Changing a Nanobody Against GATA Transcription Factor 1, One Candidate at a Time

The target is GATA transcription factor 1 from flowering plants (Mesangiospermae), possibly one domain of it: MEPPPPPAAAKERRRCWHCEAEETPQWRAGPYGPKTLCNACGVRFKSGRLVPEYRPANSPTFSSEKHSNSHRKILEMRRKNGVEV

The binder is a nanobody, and both chains are numbered straight along the sequences shown; this was the first baseline: QVQLVESGGGSVQAGGSLRLSCAASGNLPSSAMMGWFRQAPGKEREGVAALRLSTGRTYYADSVKGRFTVSLDNAKNTVYLQMNSLKPEDTALYYCAAVEIPLSRRTGRSEIRTYWGQGTQVTVSA

Everything below is computational: the structures are modelled, and each verdict comes from a prediction of how well the two chains fit together, not from a laboratory measurement.

1. The first candidate carried Arg57Leu/Tyr59Ile/Ile101Pro. In the baseline, Arg57 and Tyr59, both in CDR2, met the target's Glu20, the arginine through a salt bridge and the tyrosine through a hydrogen bond. Tyr59 also lay against the target's Arg15 and Trp17, while Ile101 in CDR3 covered its Leu50. The predicted outcome of Arg57Leu/Tyr59Ile/Ile101Pro for engagement of the target was a large loss, so the baseline stayed. The model could not place the new side chains reliably. Losing both polar links to Glu20 may have contributed, but three changes came together and none can be singled out.

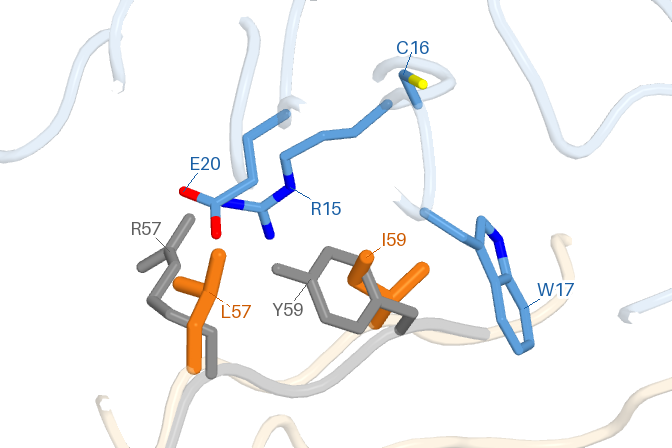
Arg57Leu and Tyr59Ile near the target's Arg15, Cys16, Trp17 and Glu20, with old side chains in gray, new ones in orange and target residues in blue. In every panel, a dashed line is a polar contact in that particular model; the text follows the consensus of the predictions, so the two can differ.

2. The next candidate made one change, Tyr59Arg. The baseline's CDR2 tyrosine touched the target's Arg15, Trp17 and Glu20, and hydrogen-bonded to the last of these. Predicted affinity after Tyr59Arg stood below that of the baseline, which was kept. The arginine had no dependable modelled position, so its contacts are unknown. A likely reason is that the aromatic ring was lost and a positive charge was added close to the target's own Arg15.

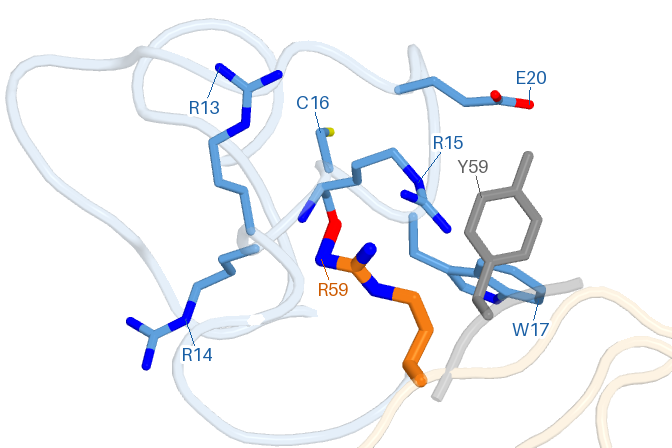
Tyr59Arg, with the target's Arg13, Arg14, Arg15, Cys16, Trp17 and Glu20.

3. This candidate combined Met33Leu/Arg105Pro/Arg106Ile. Met33 in CDR1 rested on the target's Tyr32. In CDR3, Arg105 formed a salt bridge with the target's Glu84 and also touched Val85, while Arg106 had no lasting contact. It was Met33Leu/Arg105Pro/Arg106Ile whose predicted consequences for binding were in question: binding held, and the baseline stayed. Leu33 reached the target's Trp17 as well as Tyr32, but neither Pro105 nor Ile106 held on to the target. The extra nonpolar contact may have offset the lost salt bridge.

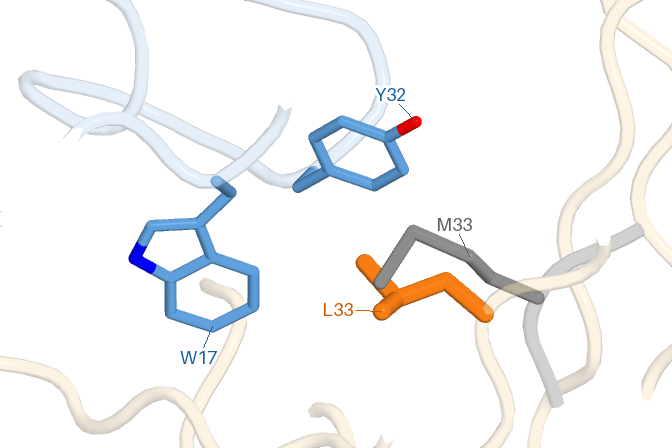
Met33Leu beside the target's Trp17 and Tyr32.

4. Three CDR3 residues changed here: Val99Leu/Leu103Asp/Arg109Gln. Val99 lay on the target's Tyr32, and Leu103 sat among its Val51, Leu75, Arg78 and Val85. The side chain of Arg109 hydrogen-bonded to the backbone of Ser47. With Val99Leu/Leu103Asp/Arg109Gln installed, the nanobody was expected to prove an inferior binder, and the baseline was retained. No new contacts could be read with confidence. Putting a charged aspartate where leucine had met largely nonpolar neighbors is a plausible cause, though the other two changes may share it.

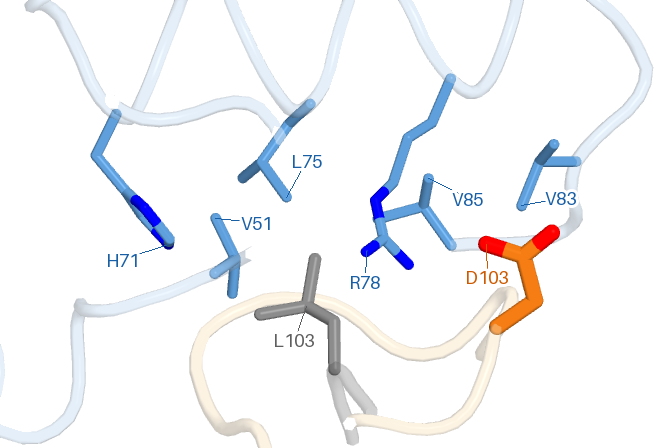
Leu103Asp, laid onto the baseline's pose, with the target's Val51, His71, Leu75, Arg78, Val83 and Val85.

5. This candidate held Arg57Lys/Tyr59Leu in CDR2 and Ser110Pro in CDR3. Arg57 and Tyr59 had the Glu20 contacts already described. Ser110 hydrogen-bonded to the target's Gly48 backbone to backbone, and its side chain also bonded to the backbones of Gly48 and Leu50. The model estimated that Arg57Lys/Tyr59Leu/Ser110Pro diminished binding, so the baseline remained. The new residues could not be positioned with certainty. Proline has no side-chain hydroxyl to replace serine's, which may have mattered, but the changes were not separated.

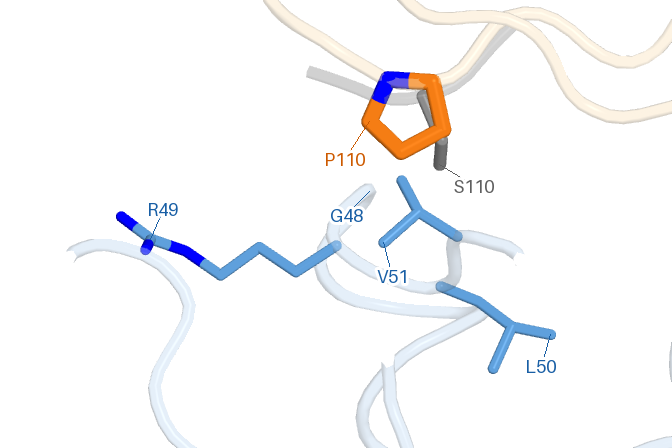
Ser110Pro near the target's Gly48, Arg49, Leu50 and Val51.

6. Here Met33Tyr was tried alone. The CDR1 methionine had touched only the target's Tyr32. Summed up in a word, Met33Tyr was predicted to be neutral, and the baseline was unchanged. Tyr33 kept the contact with Tyr32 and added a side-chain hydrogen bond to the backbone of Trp17, while the binder's Arg52 gained one to the backbone of His18. Why these additions brought no predicted gain is not clear from the contacts.

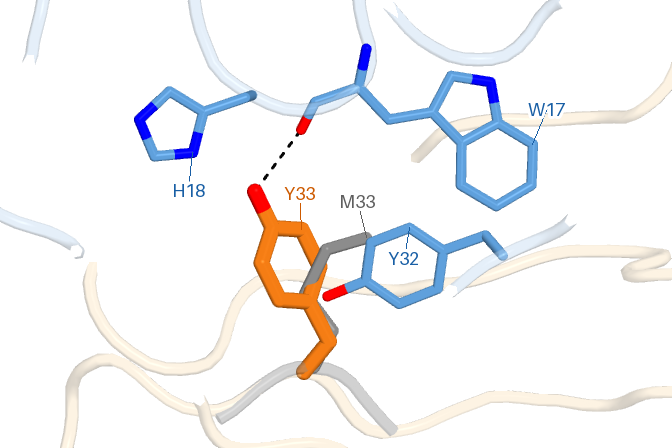
Met33Tyr with the target's Trp17, His18 and Tyr32.

7. Another single change followed, Ile101Gly in CDR3. The isoleucine had covered the target's Leu50. The predicted outcome of Ile101Gly for engagement of the target was a loss, and the baseline stood. The modelled pose was too uncertain to list new contacts. Glycine has no side chain with which to cover nonpolar Leu50, and that is the probable reason.

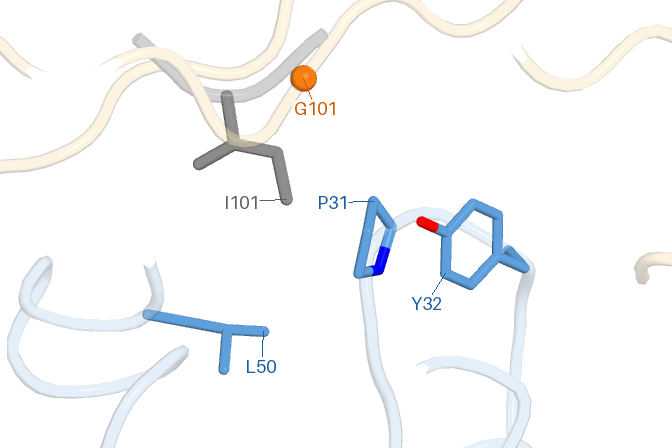
Ile101Gly near the target's Pro31, Tyr32 and Leu50.

8. Three larger aromatic residues entered CDR3 through Ile101Phe/Gly108Tyr/Ile112Tyr. Ile101 met the target's Leu50, the backbone of Gly108 hydrogen-bonded to His71, and Ile112 lay on Pro31 and Phe45. Predicted affinity after Ile101Phe/Gly108Tyr/Ile112Tyr stood level with that of the baseline, which was kept. Phe101 touched Leu50 and Pro52, Tyr108 rested on His71 and Leu75 in place of the backbone bond, and Tyr112 kept both of the old partners. The binder's Val99 also reached Pro31. Added nonpolar contact may have been balanced by the lost hydrogen bond.

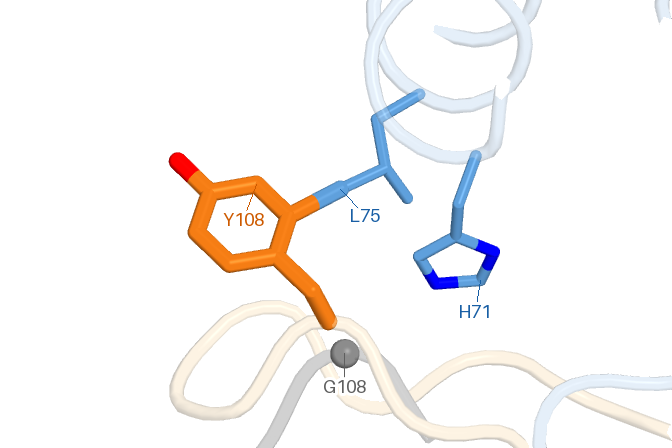
Gly108Tyr with the target's His71 and Leu75.

9. This candidate joined Met33Trp/Arg57Trp/Ser110Asn, one change in each CDR. The old residues met, in turn, the target's Tyr32, its Glu20 through a salt bridge, and the backbones of Gly48 and Leu50. It was Met33Trp/Arg57Trp/Ser110Asn whose consequences for binding were predicted next: binding worsened greatly, and the baseline held its place. None of the three had a trustworthy modelled position. Tryptophan cannot replace arginine's charge opposite Glu20, a possible factor, but the blame cannot be divided.

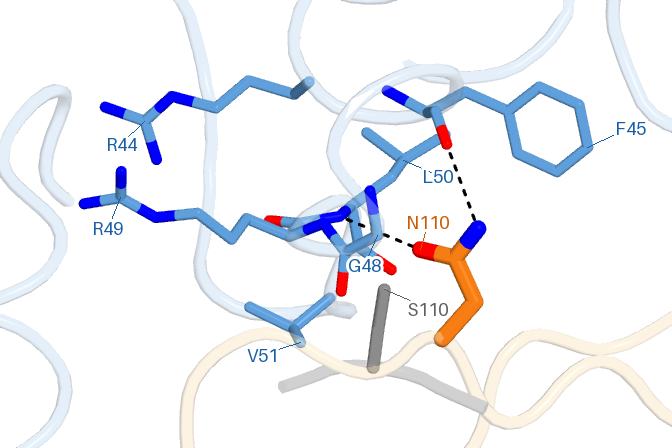
Ser110Asn near the target's Arg44, Phe45, Gly48, Arg49, Leu50 and Val51.

10. Met33Tyr returned here in the set Met33Tyr/Tyr59Val/Arg105Asn. The baseline's Met33 touched the target's Tyr32, Tyr59 touched Arg15, Trp17 and Glu20, and Arg105 paired with Glu84. With Met33Tyr/Tyr59Val/Arg105Asn installed, the nanobody was expected to prove an inferior binder, and the baseline stayed. The model was unsure of the new contacts. Since Met33Tyr alone had been neutral, suspicion falls on the other two changes. Valine has neither the ring nor the hydroxyl of tyrosine.

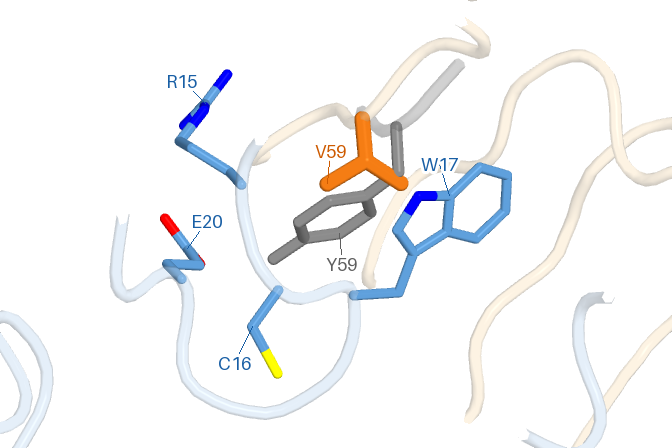
Tyr59Val with the target's Arg15, Cys16, Trp17 and Glu20.

11. Three CDR1 changes were grouped as Ser31Asp/Met33Leu/Met34Leu. Ser31 lay against the target's Pro52 and Met33 against Tyr32, while Met34 made no lasting contact. The model estimated that Ser31Asp/Met33Leu/Met34Leu did not change binding, and the baseline remained. Asp31 still touched Pro52, Leu33 met Trp17 and Tyr32, and Leu34 stayed clear of the target. The binder's Asp62 also packed against Arg14. The small change in contacts fits the level result.

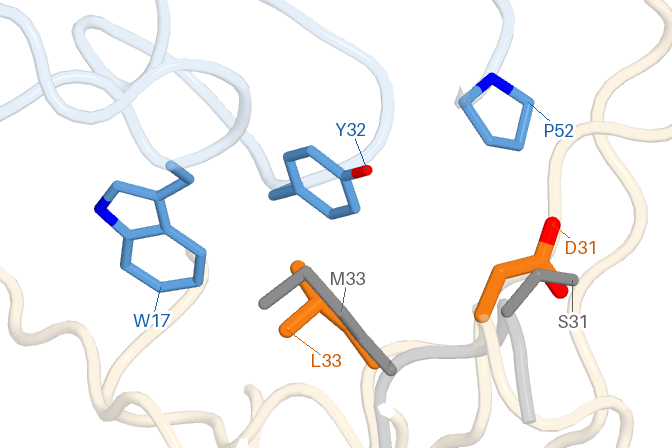
Ser31Asp and Met33Leu with the target's Trp17, Tyr32 and Pro52.

12. Met33Tyr appeared again, now in Met33Tyr/Met34Leu/Ile112Val. Met33 touched the target's Tyr32, Met34 touched nothing steadily, and Ile112 lay on Pro31 and Phe45. In a word, Met33Tyr/Met34Leu/Ile112Val was predicted to be better, and it became the new baseline. Tyr33 and Arg52 made the same hydrogen bonds as in candidate 6, Leu34 had no steady contact, and Val112 kept both partners. Because Met33Tyr alone had been neutral, the gain probably needed one or both of the other changes, but the contacts do not show how.

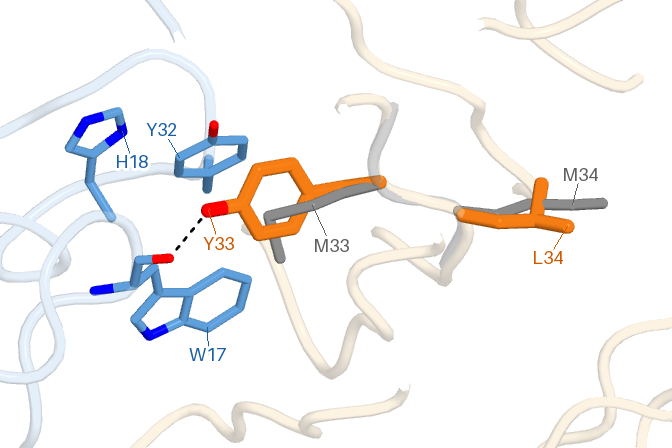
Met33Tyr and Met34Leu near the target's Trp17, His18 and Tyr32.

13. Pro102Leu/Arg105Leu/Gly108Glu altered CDR3 of the new baseline. Pro102 had no steady partner, Arg105 formed a salt bridge with the target's Glu84, and Gly108 only grazed His71. The predicted outcome of Pro102Leu/Arg105Leu/Gly108Glu for engagement of the target was an improvement, and the set was carried forward. Leu105 packed against Arg78 and Arg79, with a backbone hydrogen bond to Arg79. Glu108 formed a salt bridge with Arg79, touched Leu75 and hydrogen-bonded through its backbone to His71. Ile101 also reached Val51, while Leu102 stayed without contact. Opposite charges at Glu108 and Arg79 may have helped, but the set does not isolate this.

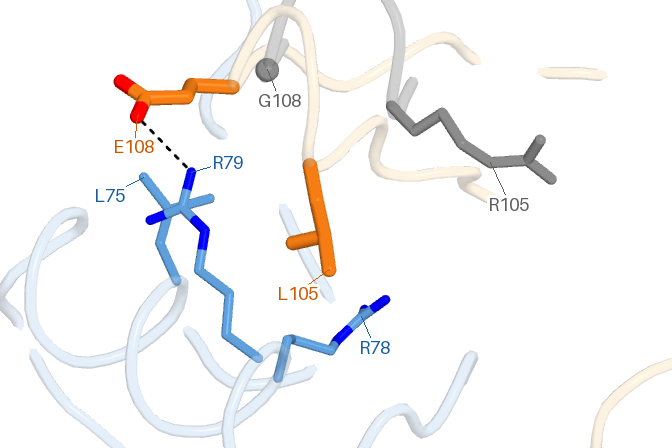
Arg105Leu and Gly108Glu, with the earlier binder laid onto the new pose, near the target's Leu75, Arg78 and Arg79.

14. Tyr33Met put the original residue back in CDR1. Tyr33 had packed on the target's Tyr32 and hydrogen-bonded to the backbone of Trp17. Predicted affinity after Tyr33Met stood level with that of the baseline, so Tyr33 was kept. Met33 touched Trp17 and Tyr32, and Arg52 lost its hydrogen bond to His18. Nonpolar contact with Trp17 may have made up for the missing bonds.

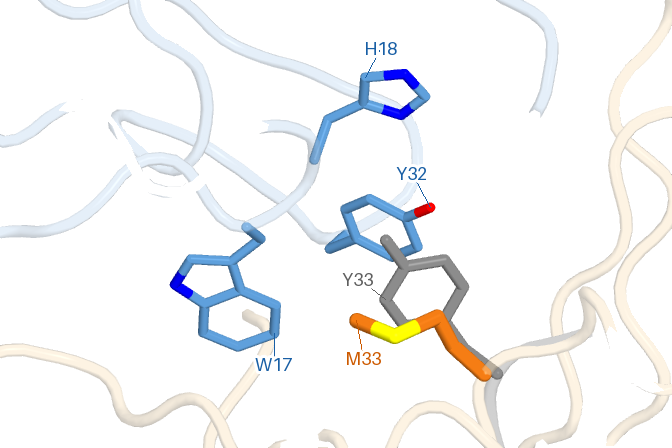
Tyr33Met with the target's Trp17, His18 and Tyr32.

15. Glu108Gly likewise restored an original residue, this time in CDR3. Glu108 had its salt bridge to the target's Arg79, its contact with Leu75 and its backbone bond to His71. It was Glu108Gly whose predicted consequences for binding were examined: binding held, and the baseline kept Glu108. Gly108 retained only the backbone bond to His71. The salt bridge therefore seems to add little by itself, perhaps because it lies among other contacts that suffice.

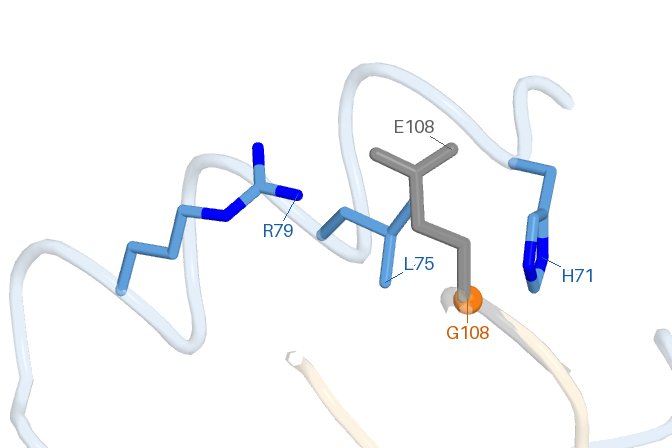
Glu108Gly near the target's His71, Leu75 and Arg79.

16. Tyr33Asp replaced the same CDR1 tyrosine, with its contacts to the target's Tyr32 and Trp17, by a short acidic residue. With Tyr33Asp installed, the nanobody was expected to prove a superior binder, and it became the baseline. Asp33 packed on Tyr32 and hydrogen-bonded to it, while the bonds to the backbones of Trp17 and His18 disappeared. A negative charge may suit this arginine-rich target, though the contacts alone do not settle the matter.

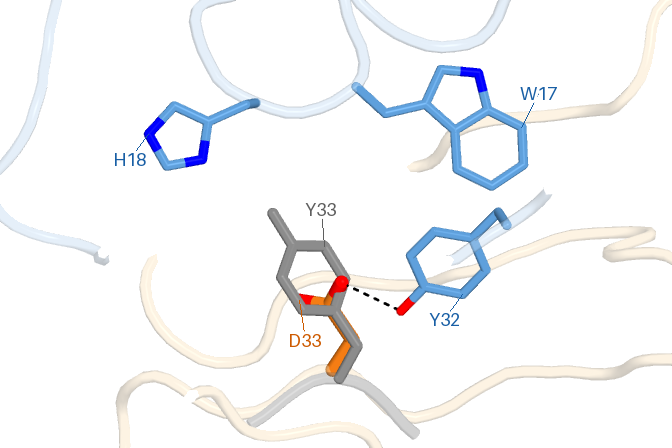
Tyr33Asp with the target's Trp17, His18 and Tyr32.

17. Thr58Tyr changed a CDR2 residue whose backbone hydrogen-bonded to the target's Arg15. The model estimated that Thr58Tyr did not change binding, and the baseline kept Thr58. Tyr58 made the same backbone bond and no other steady contact, which fits a level result: the new side chain found nothing to hold.

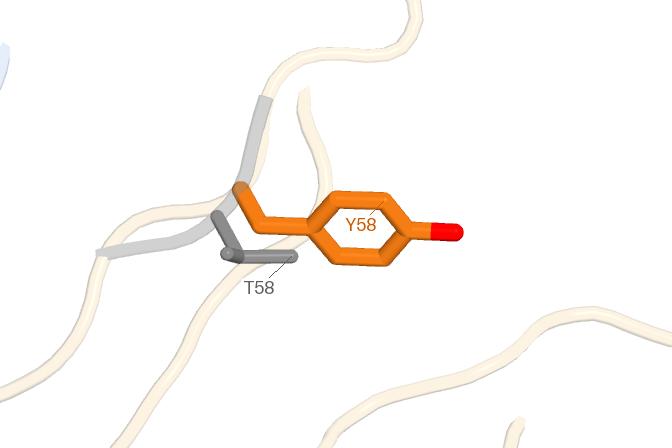
Thr58Tyr, with no target residue close enough to be drawn.

The overall best was the design from candidate 16, predicted to be far better than the starting nanobody. It carries Met33Asp/Met34Leu/Pro102Leu/Arg105Leu/Gly108Glu/Ile112Val: QVQLVESGGGSVQAGGSLRLSCAASGNLPSSADLGWFRQAPGKEREGVAALRLSTGRTYYADSVKGRFTVSLDNAKNTVYLQMNSLKPEDTALYYCAAVEILLSLRTERSEVRTYWGQGTQVTVSA

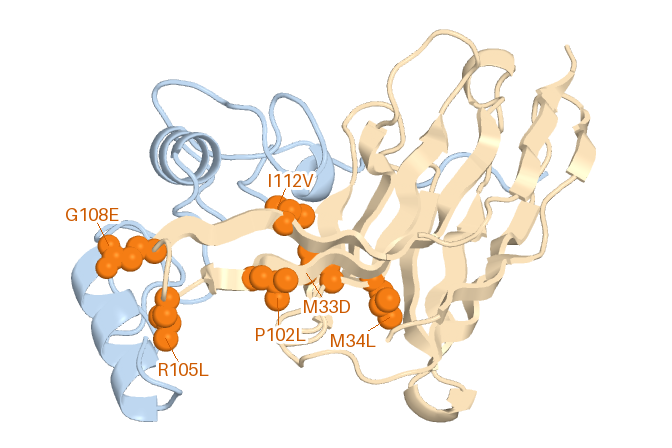
The whole final complex, target in pale blue and binder in pale orange, with side chains that differ from the start shown as orange spheres.

What does this target want from a binder? At position 59, the predictions favor tyrosine, set against the target's Arg15, Trp17 and Glu20. Arginine lost there alone, and isoleucine, leucine and valine lost in company. Keeping Arg57 opposite Glu20 is also the cautious choice, although its replacements were never tested singly.

In CDR3, position 101 needs nonpolar bulk over Leu50: glycine lost alone, while phenylalanine was tolerated in a set. Leu103 and Ser110 are best left alone, since every set that changed them lost, but neither was isolated. Position 112 accepted isoleucine, valine and tyrosine against Pro31 and Phe45. Leucine at 105 belonged to an improving set, so the original salt bridge to Glu84 looks dispensable. Glutamate at 108 was no better than glycine when tested alone.

Position 33 is permissive, with aspartate favored over tyrosine in the later design. That is no license to add acids anywhere: Ser31Asp brought no gain in its set, and Leu103Asp belonged to a losing one. The predictions advise against stripping away nonpolar cover or the Tyr59 ring, and against expecting every added contact to improve binding.